This site on a lipoprotein target asks a binder to recognize a surface made mostly of loops, where exposed backbone groups and polar or charged side chains sit beside a few hydrophobic ones. Each polar group buried there needs a partner to make up for the water it loses. All structures and outcomes below come from a predictive model, and real binding may differ.

Target sequence, possibly a single domain: MKKFAVVLSVPLLLSACAYFQKNPDAGEPVTDTTTQRSVNDVVACLTQVATSHNAAFKSTAIPQGQMLDFGDSNIIKVRSDNGATTYRFYAGKRHVNNLWIETAGKTCAP

Starting antibody Fv: VH: QVQLVESGGGLVQPGRSLRLSCAASGFEFSKHGFHWVRQVPGKGLEWVSGISNNGSASVYADFVKGRFTIARDNAKNSLFLQMNSLRAEDTALYYCAKESGSDSGDSRDGMVWGQGTTVTVSS VL: AIQMTQSPSSLSASVGDRVTITCRTSQTVRRYLNWYQQKPGKAPKLLIYDADKLQSGVPSRFSGSGYGTDFTLTISSLQPEDFATYFCQQDRSPPEAFGQGTKVEIK

A model of the two together, with the target as the first chain:
């Protein structure tokens, strides 16, 4: 039981560090919350919100979830975590036309 | 070609109002965010306000919040700045500027600017 | 709001000189720092975006560098047409901000 949690933590931490080194513009998350919605429901909501702003994103599989790339280094990571979904927004270049991304979590990951 | 033409500037007394307009052409207006930026002649540039493509988000500099309102009419390809309670320090050349959008690494990064319209607030 | 400070406020240089202008921000803007050139009576013209990327049609004597809070615009060999005021701008996040400008005078 205890060894199971330790093993999972170590690989995830190393992967996160390697990812940030490869993406020097990623930075710290601006939003870091949880929701009871599934990963799929969060992504579906974000798709609808993006469409209402005449925008789209690229989705890439990551461990337990999806990485959503909105361009200009604006990234949302959503992952299944212990019965809930973590929601992390990494702000890149923010414009008035993409400010909705920063607040989309209030709608899609309440 | 992208064209932005500002109008509505003029001489007004302190405490009065003006409405600036920006007519846009040469691109799909409704896909882009827009800004107002001002400049006192011979001095620096000050960002005033910005508005998202569908008008759902508006942001204001602290010095003008509460007095100015940015708006757009996508059917008329037009951007507006309603300026109320004008002060002498609002005297400037006001530029309309088109946001490059979310694409990086192309000629659309930064802003594309009009030629400006002059606002003079004086007793 | 992010404060922007340029140095120097003005400079005089001869044709052919190397000119360096710096821009410092009060907090990190990562690479999202632009440089503009403005000539009298004209709107600003984008020279450099994302700290070090040259805008299309801009002469290669212009270059930019920096990341975070400290940025530099360099003109490797000053030309008569480079007489202008130069501004840095952060566009990482609204409210956007501009430096106060650096006036470059050709001797």
């Amino acid at each position: 039981m205890k060894k199971f949690a330790v093993v999972l933590s170590v690989p995830l931490l190393l992967s996160a560090c390697a990812y940030f080194q490869k993406n020097p513009d990623a930075g710290e998350p601006v939003t870091d919350t949880t929701t009871q919605r599934s990963v799929n429901d969060v992504v579906a909501c974000l798709t609808q919100v993006a469409t209402s702003h005449n925008a789209a994103f690229k989705s890439t599989a990551i461990p337990q979830g999806q990485m959503l790339d909105f361009g200009d280094s604006n990234i949302i990571k959503v992952r299944s975590d212990n019965g809930a979904t973590t929601y992390r927004f990494y702000a890149g270049k923010r414009h008035v036309n993409n400010l909705w991304i920063e607040t989309a979590g209030k709608t899609c990951a309440p | 070609q992208v064209q932005l033409v500002e109008s509505g500037g003029g001489l007004v007394q302190p405490g009065r109002s003006l409405r600036l307009s920006c007519a846009a052409s040469g691109f799909e207006f409704s896909k882009h965010g827009f800004h107002w930026v001002r400049q006192v002649p011979g001095k620096g540039l000050e960002w005033v306000s910005g508005i998202s493509n569908n008008g759902s988000a508006s942001v204001y500099a602290d010095f003008v919040k509460g007095r100015f309102t940015i708006a757009r009419d996508n059917a008329k390809n037009s951007l507006f700045l309603q300026m109320n309670s004008l002060r002498a320090e609002d005297t400037a050349l006001y530029y309309c500027a088109k946001e490059s959008g979310s694409d990086s690494g192309d000629s659309r990064d930064g802003m594309v600017w009009g030629q400006g319209t002059t606002v003079t607030v004086s007793s | 709001a992010i404060q922007m400070t340029q140095s120097p406020s003005s400079l005089s240089a001869s044709v052919g000189d190397r000119v360096t202008i710096t821009c410092r921000t009060s907090q990190t803007v990562r690479r999202y720092l632009n440089w503009y050139q403005q000539k009298p009576g004209k709107a600003p013209k984008l020279l450099i975006y994302d700290a070090d990327k040259l805008q299309s049609g801009v002469p290669s004597r212009f270059s930019g560098s920096g990341y975070g809070t400290d940025f530099t615009l360099t003109i490797s060999s000053l030309q008569p047409e480079d007489f202008a005021t130069y501004f840095c701008q952060q566009d990482r996040s609204p409210p956007e901000a501009f430096g106060q400008g650096t006036k470059v005078e050709i001797k």

Antibody residues are marked heavy or light and are numbered sequentially along each chain. Each design is built on, and compared with, the best so far, called the parent sequence.

The first replacement, light D91S in CDR-L3, removes an aspartate that rests against target K93 and forms a salt bridge with it. The change is predicted to be tolerated. Serine only grazes target K93 and R94, so this salt bridge appears dispensable, perhaps because light D50 also pairs with the lysine. The parent sequence is retained.

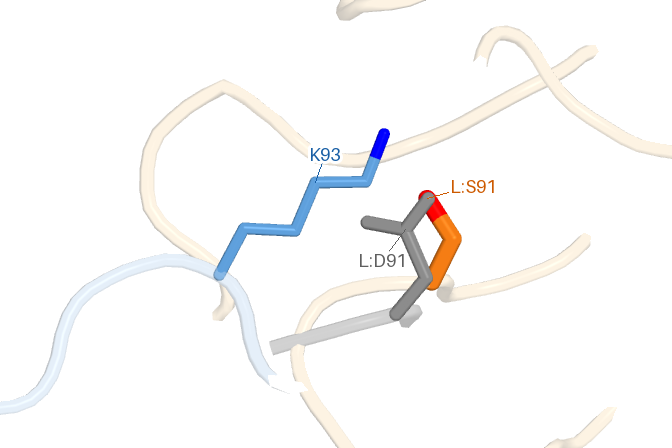
Light D91S beside target K93, with the old side chain in gray, the new one in orange and the target residue in blue. Throughout, dashed lines are the polar contacts of just the one model drawn; the text counts only contacts that most of the models share.

Heavy S104R in CDR-H3 is paired with light R31K in CDR-L1. The serine has no lasting target contact, while the original arginine hydrogen-bonds to target S73. The design comes out level in the prediction and is not kept. Heavy R104 merely brushes target G71 and light K31 finds no steady partner, which suggests that the lost hydrogen bond contributes little.

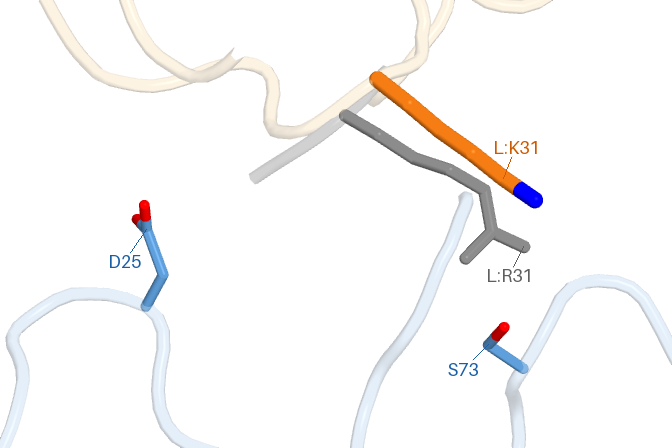
Light R31K with target D25 and S73.

Light R30L and light R31K together replace the CDR-L1 arginines, which hydrogen-bond to the backbone of target A26 and A91 and to target S73, respectively. The predicted effect is neutral, and the parent sequence stands. Neither new side chain holds a contact, but heavy S102 gains a hydrogen bond to target D72. That bond may compensate, or the arginine bonds may be worth little more than bonds to water.

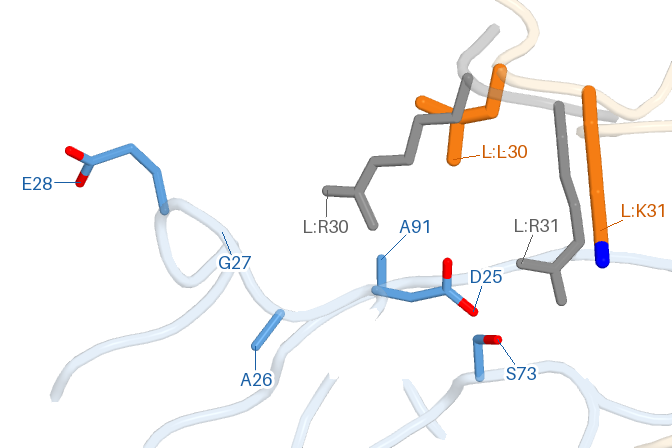
Light R30L and R31K with target D25, A26, G27, E28, S73 and A91.

Heavy D103N removes the charge from a CDR-H3 residue with no consistent target partner. The modelled interface is about as good as before. Asparagine hydrogen-bonds to the backbone of target H53 and N97 and lies against target A55 and N97. The cost of dehydrating these groups may cancel the gain, and the replacement is not carried forward.

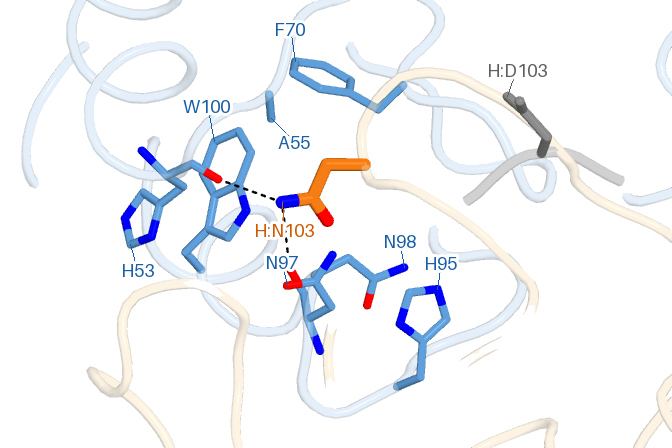
Heavy D103N near target H53, A55 and N97, with the old binder overlaid on the new pose.

Light P94L replaces a CDR-L3 proline that sits against target R94, H95 and L99. The modelled interface improves, and this design becomes the parent sequence. Leucine contacts target H95, V96 and L99, while light S93 loosens its contact with target R94. The likely benefit is that a longer aliphatic side chain covers both hydrophobic residues, although removing the proline ring also frees the backbone.

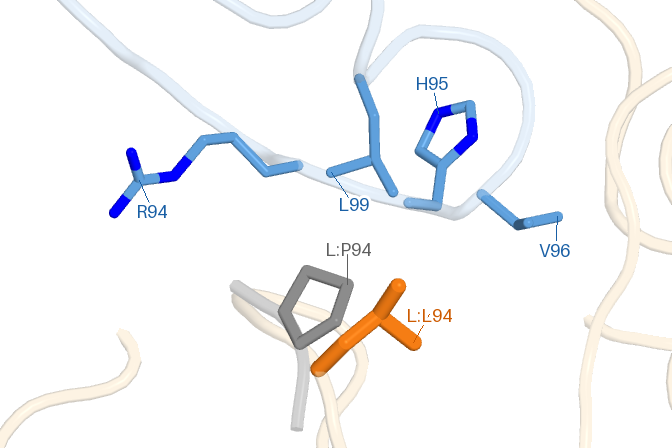
Light P94L with target R94, H95, V96 and L99.

The next design combines heavy S104G, at a position without steady contact, and light S93P, where serine just reaches target R94. It comes out far behind in the prediction and is discarded. Glycine and proline make much the same contacts as the serines, but the pose shifts. Despite some new contacts elsewhere, heavy S30, K31 and N53 lose hydrogen bonds to target N54, N97 and H53, respectively. Glycine loosens a backbone and proline restricts it, so altered loop shape is a plausible cause, though neither replacement is isolated.

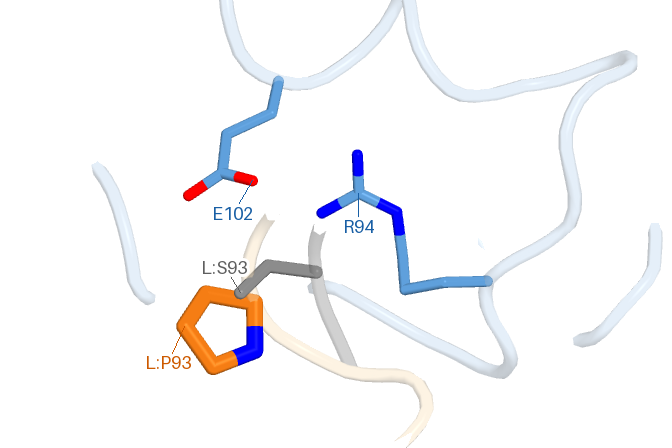
Light S93P with target R94 and E102, with the old binder overlaid on the new pose.

In CDR-H2, heavy S52T and heavy S56Y enlarge serines that make marginal contact, the former with target V96 and N97 and the latter with target H53. The predicted effect is negative, so both serines stay. Threonine now presses against target V96 and tyrosine against target H53. These closer contacts do not explain the setback, which could stem from either replacement.

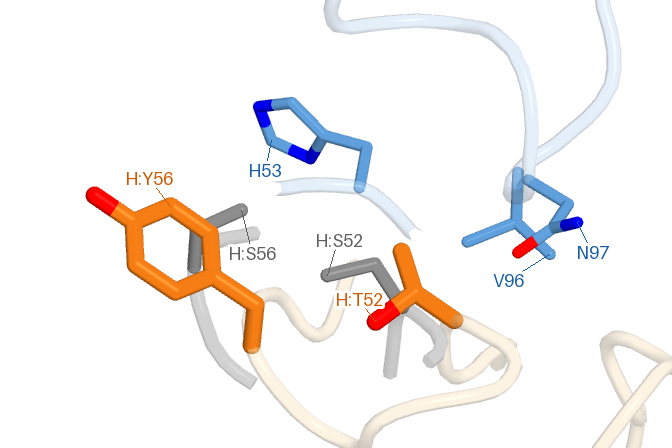
Heavy S52T and S56Y with target H53, V96 and N97.

Light R92Y and light S93T change adjacent CDR-L3 positions. The arginine hydrogen-bonds to the backbone of target G92 and shares a main-chain hydrogen bond with target R94, which the serine only skims. The pair is predicted to be advantageous and enters the parent sequence. Tyrosine keeps the main-chain bond and lies against target G92 and K93, while threonine remains marginal, and heavy S30 and N54 lose hydrogen bonds. An uncharged ring may suit this basic target loop better than arginine does, but the threonine could also contribute by shaping CDR-L3.

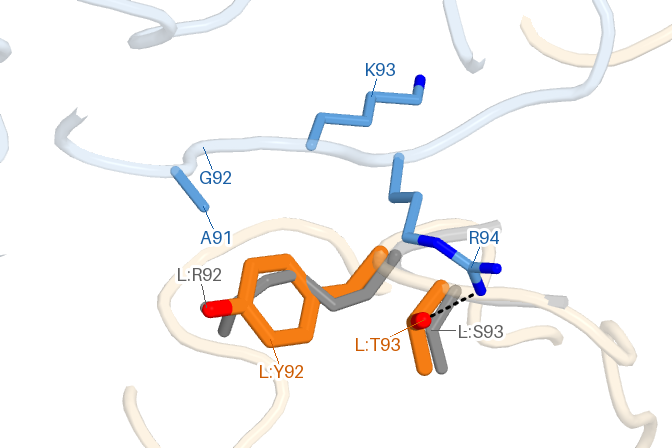
Light R92Y and S93T with target A91, G92, K93 and R94.

Light L94I moves the branch point of the side chain that contacts target H95, V96 and L99. This design comes out ahead in the prediction and is carried forward. Isoleucine stays against target V96, and its backbone now hydrogen-bonds with target R94, including a bond between the main chains. Heavy S30 and N54 regain their bonds to target N54 and S52, although light D91 and Y92 lose packing against target K93. Branching next to the backbone favors an extended conformation, which may align the loop for main-chain pairing.

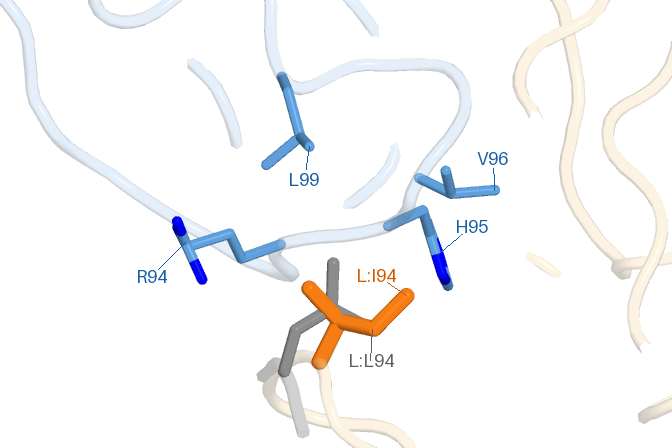
Light L94I with target R94, H95, V96 and L99.

Heavy N53K replaces a CDR-H2 asparagine that hydrogen-bonds to the backbone of target H53 and meets target N97 through packing and a backbone hydrogen bond. The modelled interface deteriorates sharply, and the design is dropped. Lysine keeps the contacts with target N97 but bonds to the backbone of target N54 instead of H53. Heavy S30, K31 and E99 each lose a hydrogen bond, suggesting that, with its neighbors unchanged, the longer side chain disturbs the surrounding polar network.

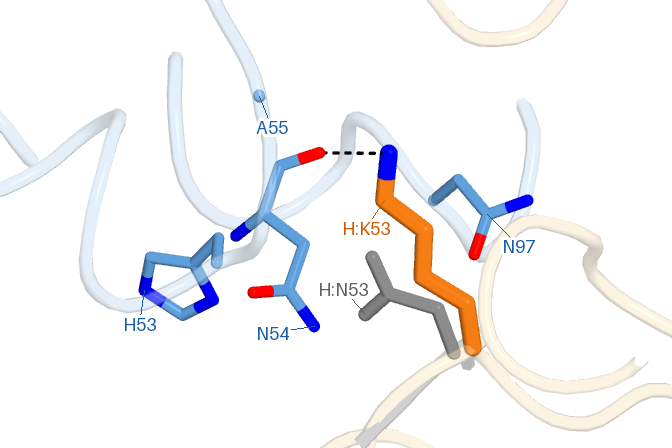
Heavy N53K with target H53, N54, A55 and N97.

Heavy A57T, also in CDR-H2, enlarges an alanine at the fringe of target V96 and L99. It is predicted to be damaging and is not kept. Threonine makes no firmer contact, and heavy S30, K31 and N53 lose hydrogen bonds. In this setting, the extra bulk may displace the heavy-chain loops without adding useful packing of its own.

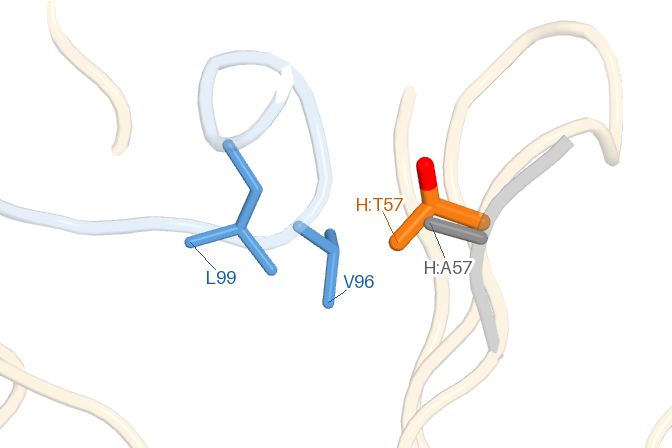
Heavy A57T with target V96 and L99.

Heavy N53K and heavy A57T are then made together, replacing the asparagine at target H53 and N97 and the alanine near target V96 and L99. The combination comes out about even with the parent sequence, which is retained. Lysine binds as it does alone, but threonine now settles against target L99, heavy S52 against target N97, and heavy S56 hydrogen-bonds to target H53. These gains may offset the bonds lost by heavy S30, K31 and E99. The predicted effects of the single replacements evidently do not add.

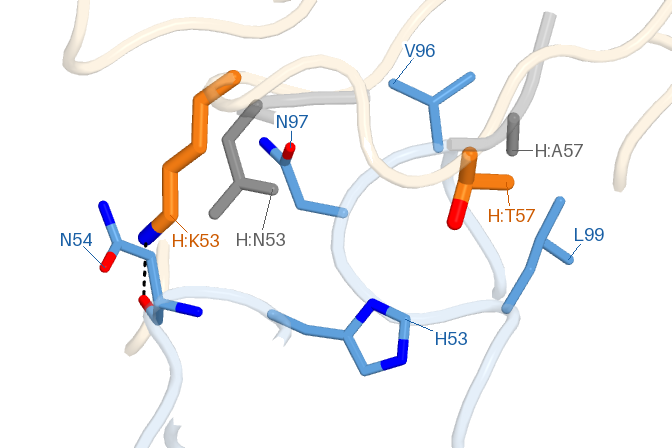
Heavy N53K and A57T with target H53, N54, V96, N97 and L99.

Light D50R reverses the charge of the CDR-L2 aspartate that forms a salt bridge with target K93. The design falls behind in the prediction, so aspartate stays. Arginine makes no stable contact, and although CDR-L3 gains interactions, heavy K31 and E99 lose contacts along target H95 to N97. Losing the salt bridge and placing a positive charge near the lysine are likely causes.

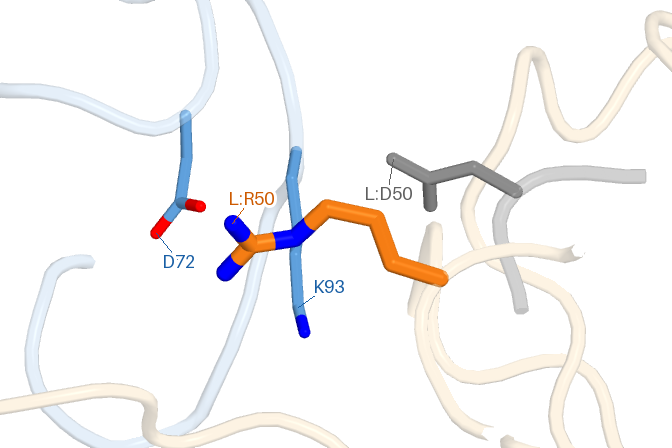
Light D50R with target D72 and K93.

Heavy G105S adds a side chain to a CDR-H3 glycine in faint contact with target G71 and D72. The prediction is essentially unchanged, and glycine is retained. Serine only brushes target K58, consistent with a position that contributes little in either form.

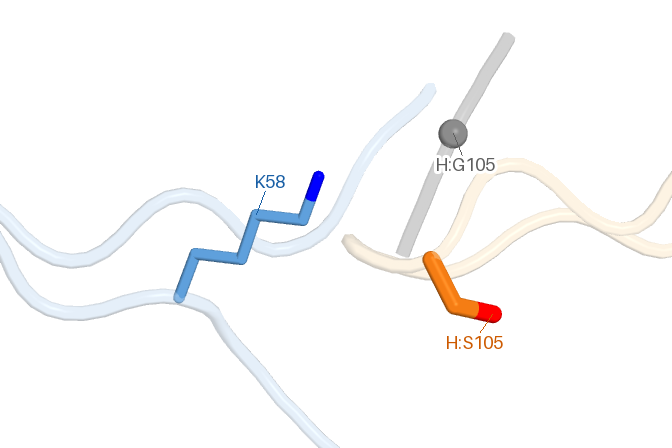
Heavy G105S with target K58, with the old binder overlaid on the new pose.

Heavy V59I lengthens a CDR-H2 valine that scarcely reaches target V96 and L99. The replacement is predicted to be tolerated but is not adopted. Isoleucine contacts both residues more closely, and light D91 gains a backbone hydrogen bond to target H95 while light I94 loses one to target R94. The gains and the loss may roughly balance.

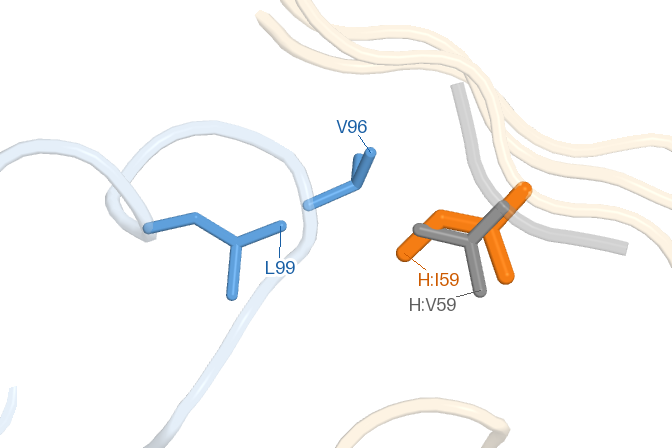
Heavy V59I with target V96 and L99.

The best design overall carries light R92Y, S93T and P94I, the last reached by way of leucine. It comes out far ahead of the starting antibody in the prediction, with moderate confidence in its modelled interface.

Final sequence: VH: QVQLVESGGGLVQPGRSLRLSCAASGFEFSKHGFHWVRQVPGKGLEWVSGISNNGSASVYADFVKGRFTIARDNAKNSLFLQMNSLRAEDTALYYCAKESGSDSGDSRDGMVWGQGTTVTVSS VL: AIQMTQSPSSLSASVGDRVTITCRTSQTVRRYLNWYQQKPGKAPKLLIYDADKLQSGVPSRFSGSGYGTDFTLTISSLQPEDFATYFCQQDYTIPEAFGQGTKVEIK

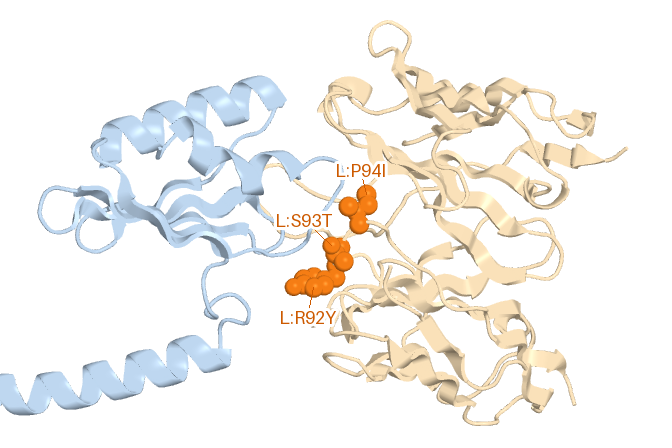
The final complex, with the target in pale blue, the binder in pale orange and side chains that differ from the start as orange spheres.

The predictions favor a binder that grips the target stretch from G92 to L99 with both chains. In CDR-L3, they prefer an aliphatic side chain at light 94 against target V96, with isoleucine ahead of leucine and leucine ahead of proline. They also favor light Y92 and T93, tested only as a pair, and main-chain bonding from light 92 and 94 to target R94. Aspartate at light 50 suits target K93, whereas light D91 and the CDR-L1 arginines are replaceable in the starting antibody.

On the heavy chain, the favored arrangement keeps the hydrogen bonds from S30, K31, N53, N54 and E99 to target S52 through N54, V96 and N97, with asparagine at heavy 53 and alanine at heavy 57. Extra contacts from heavy 59 or 103 bring no predicted gain. The predictions argue against arginine at light 50, heavy N53K or A57T alone, the bulkier heavy S52T and S56Y pair, and the backbone-altering combination of heavy S104G with light S93P.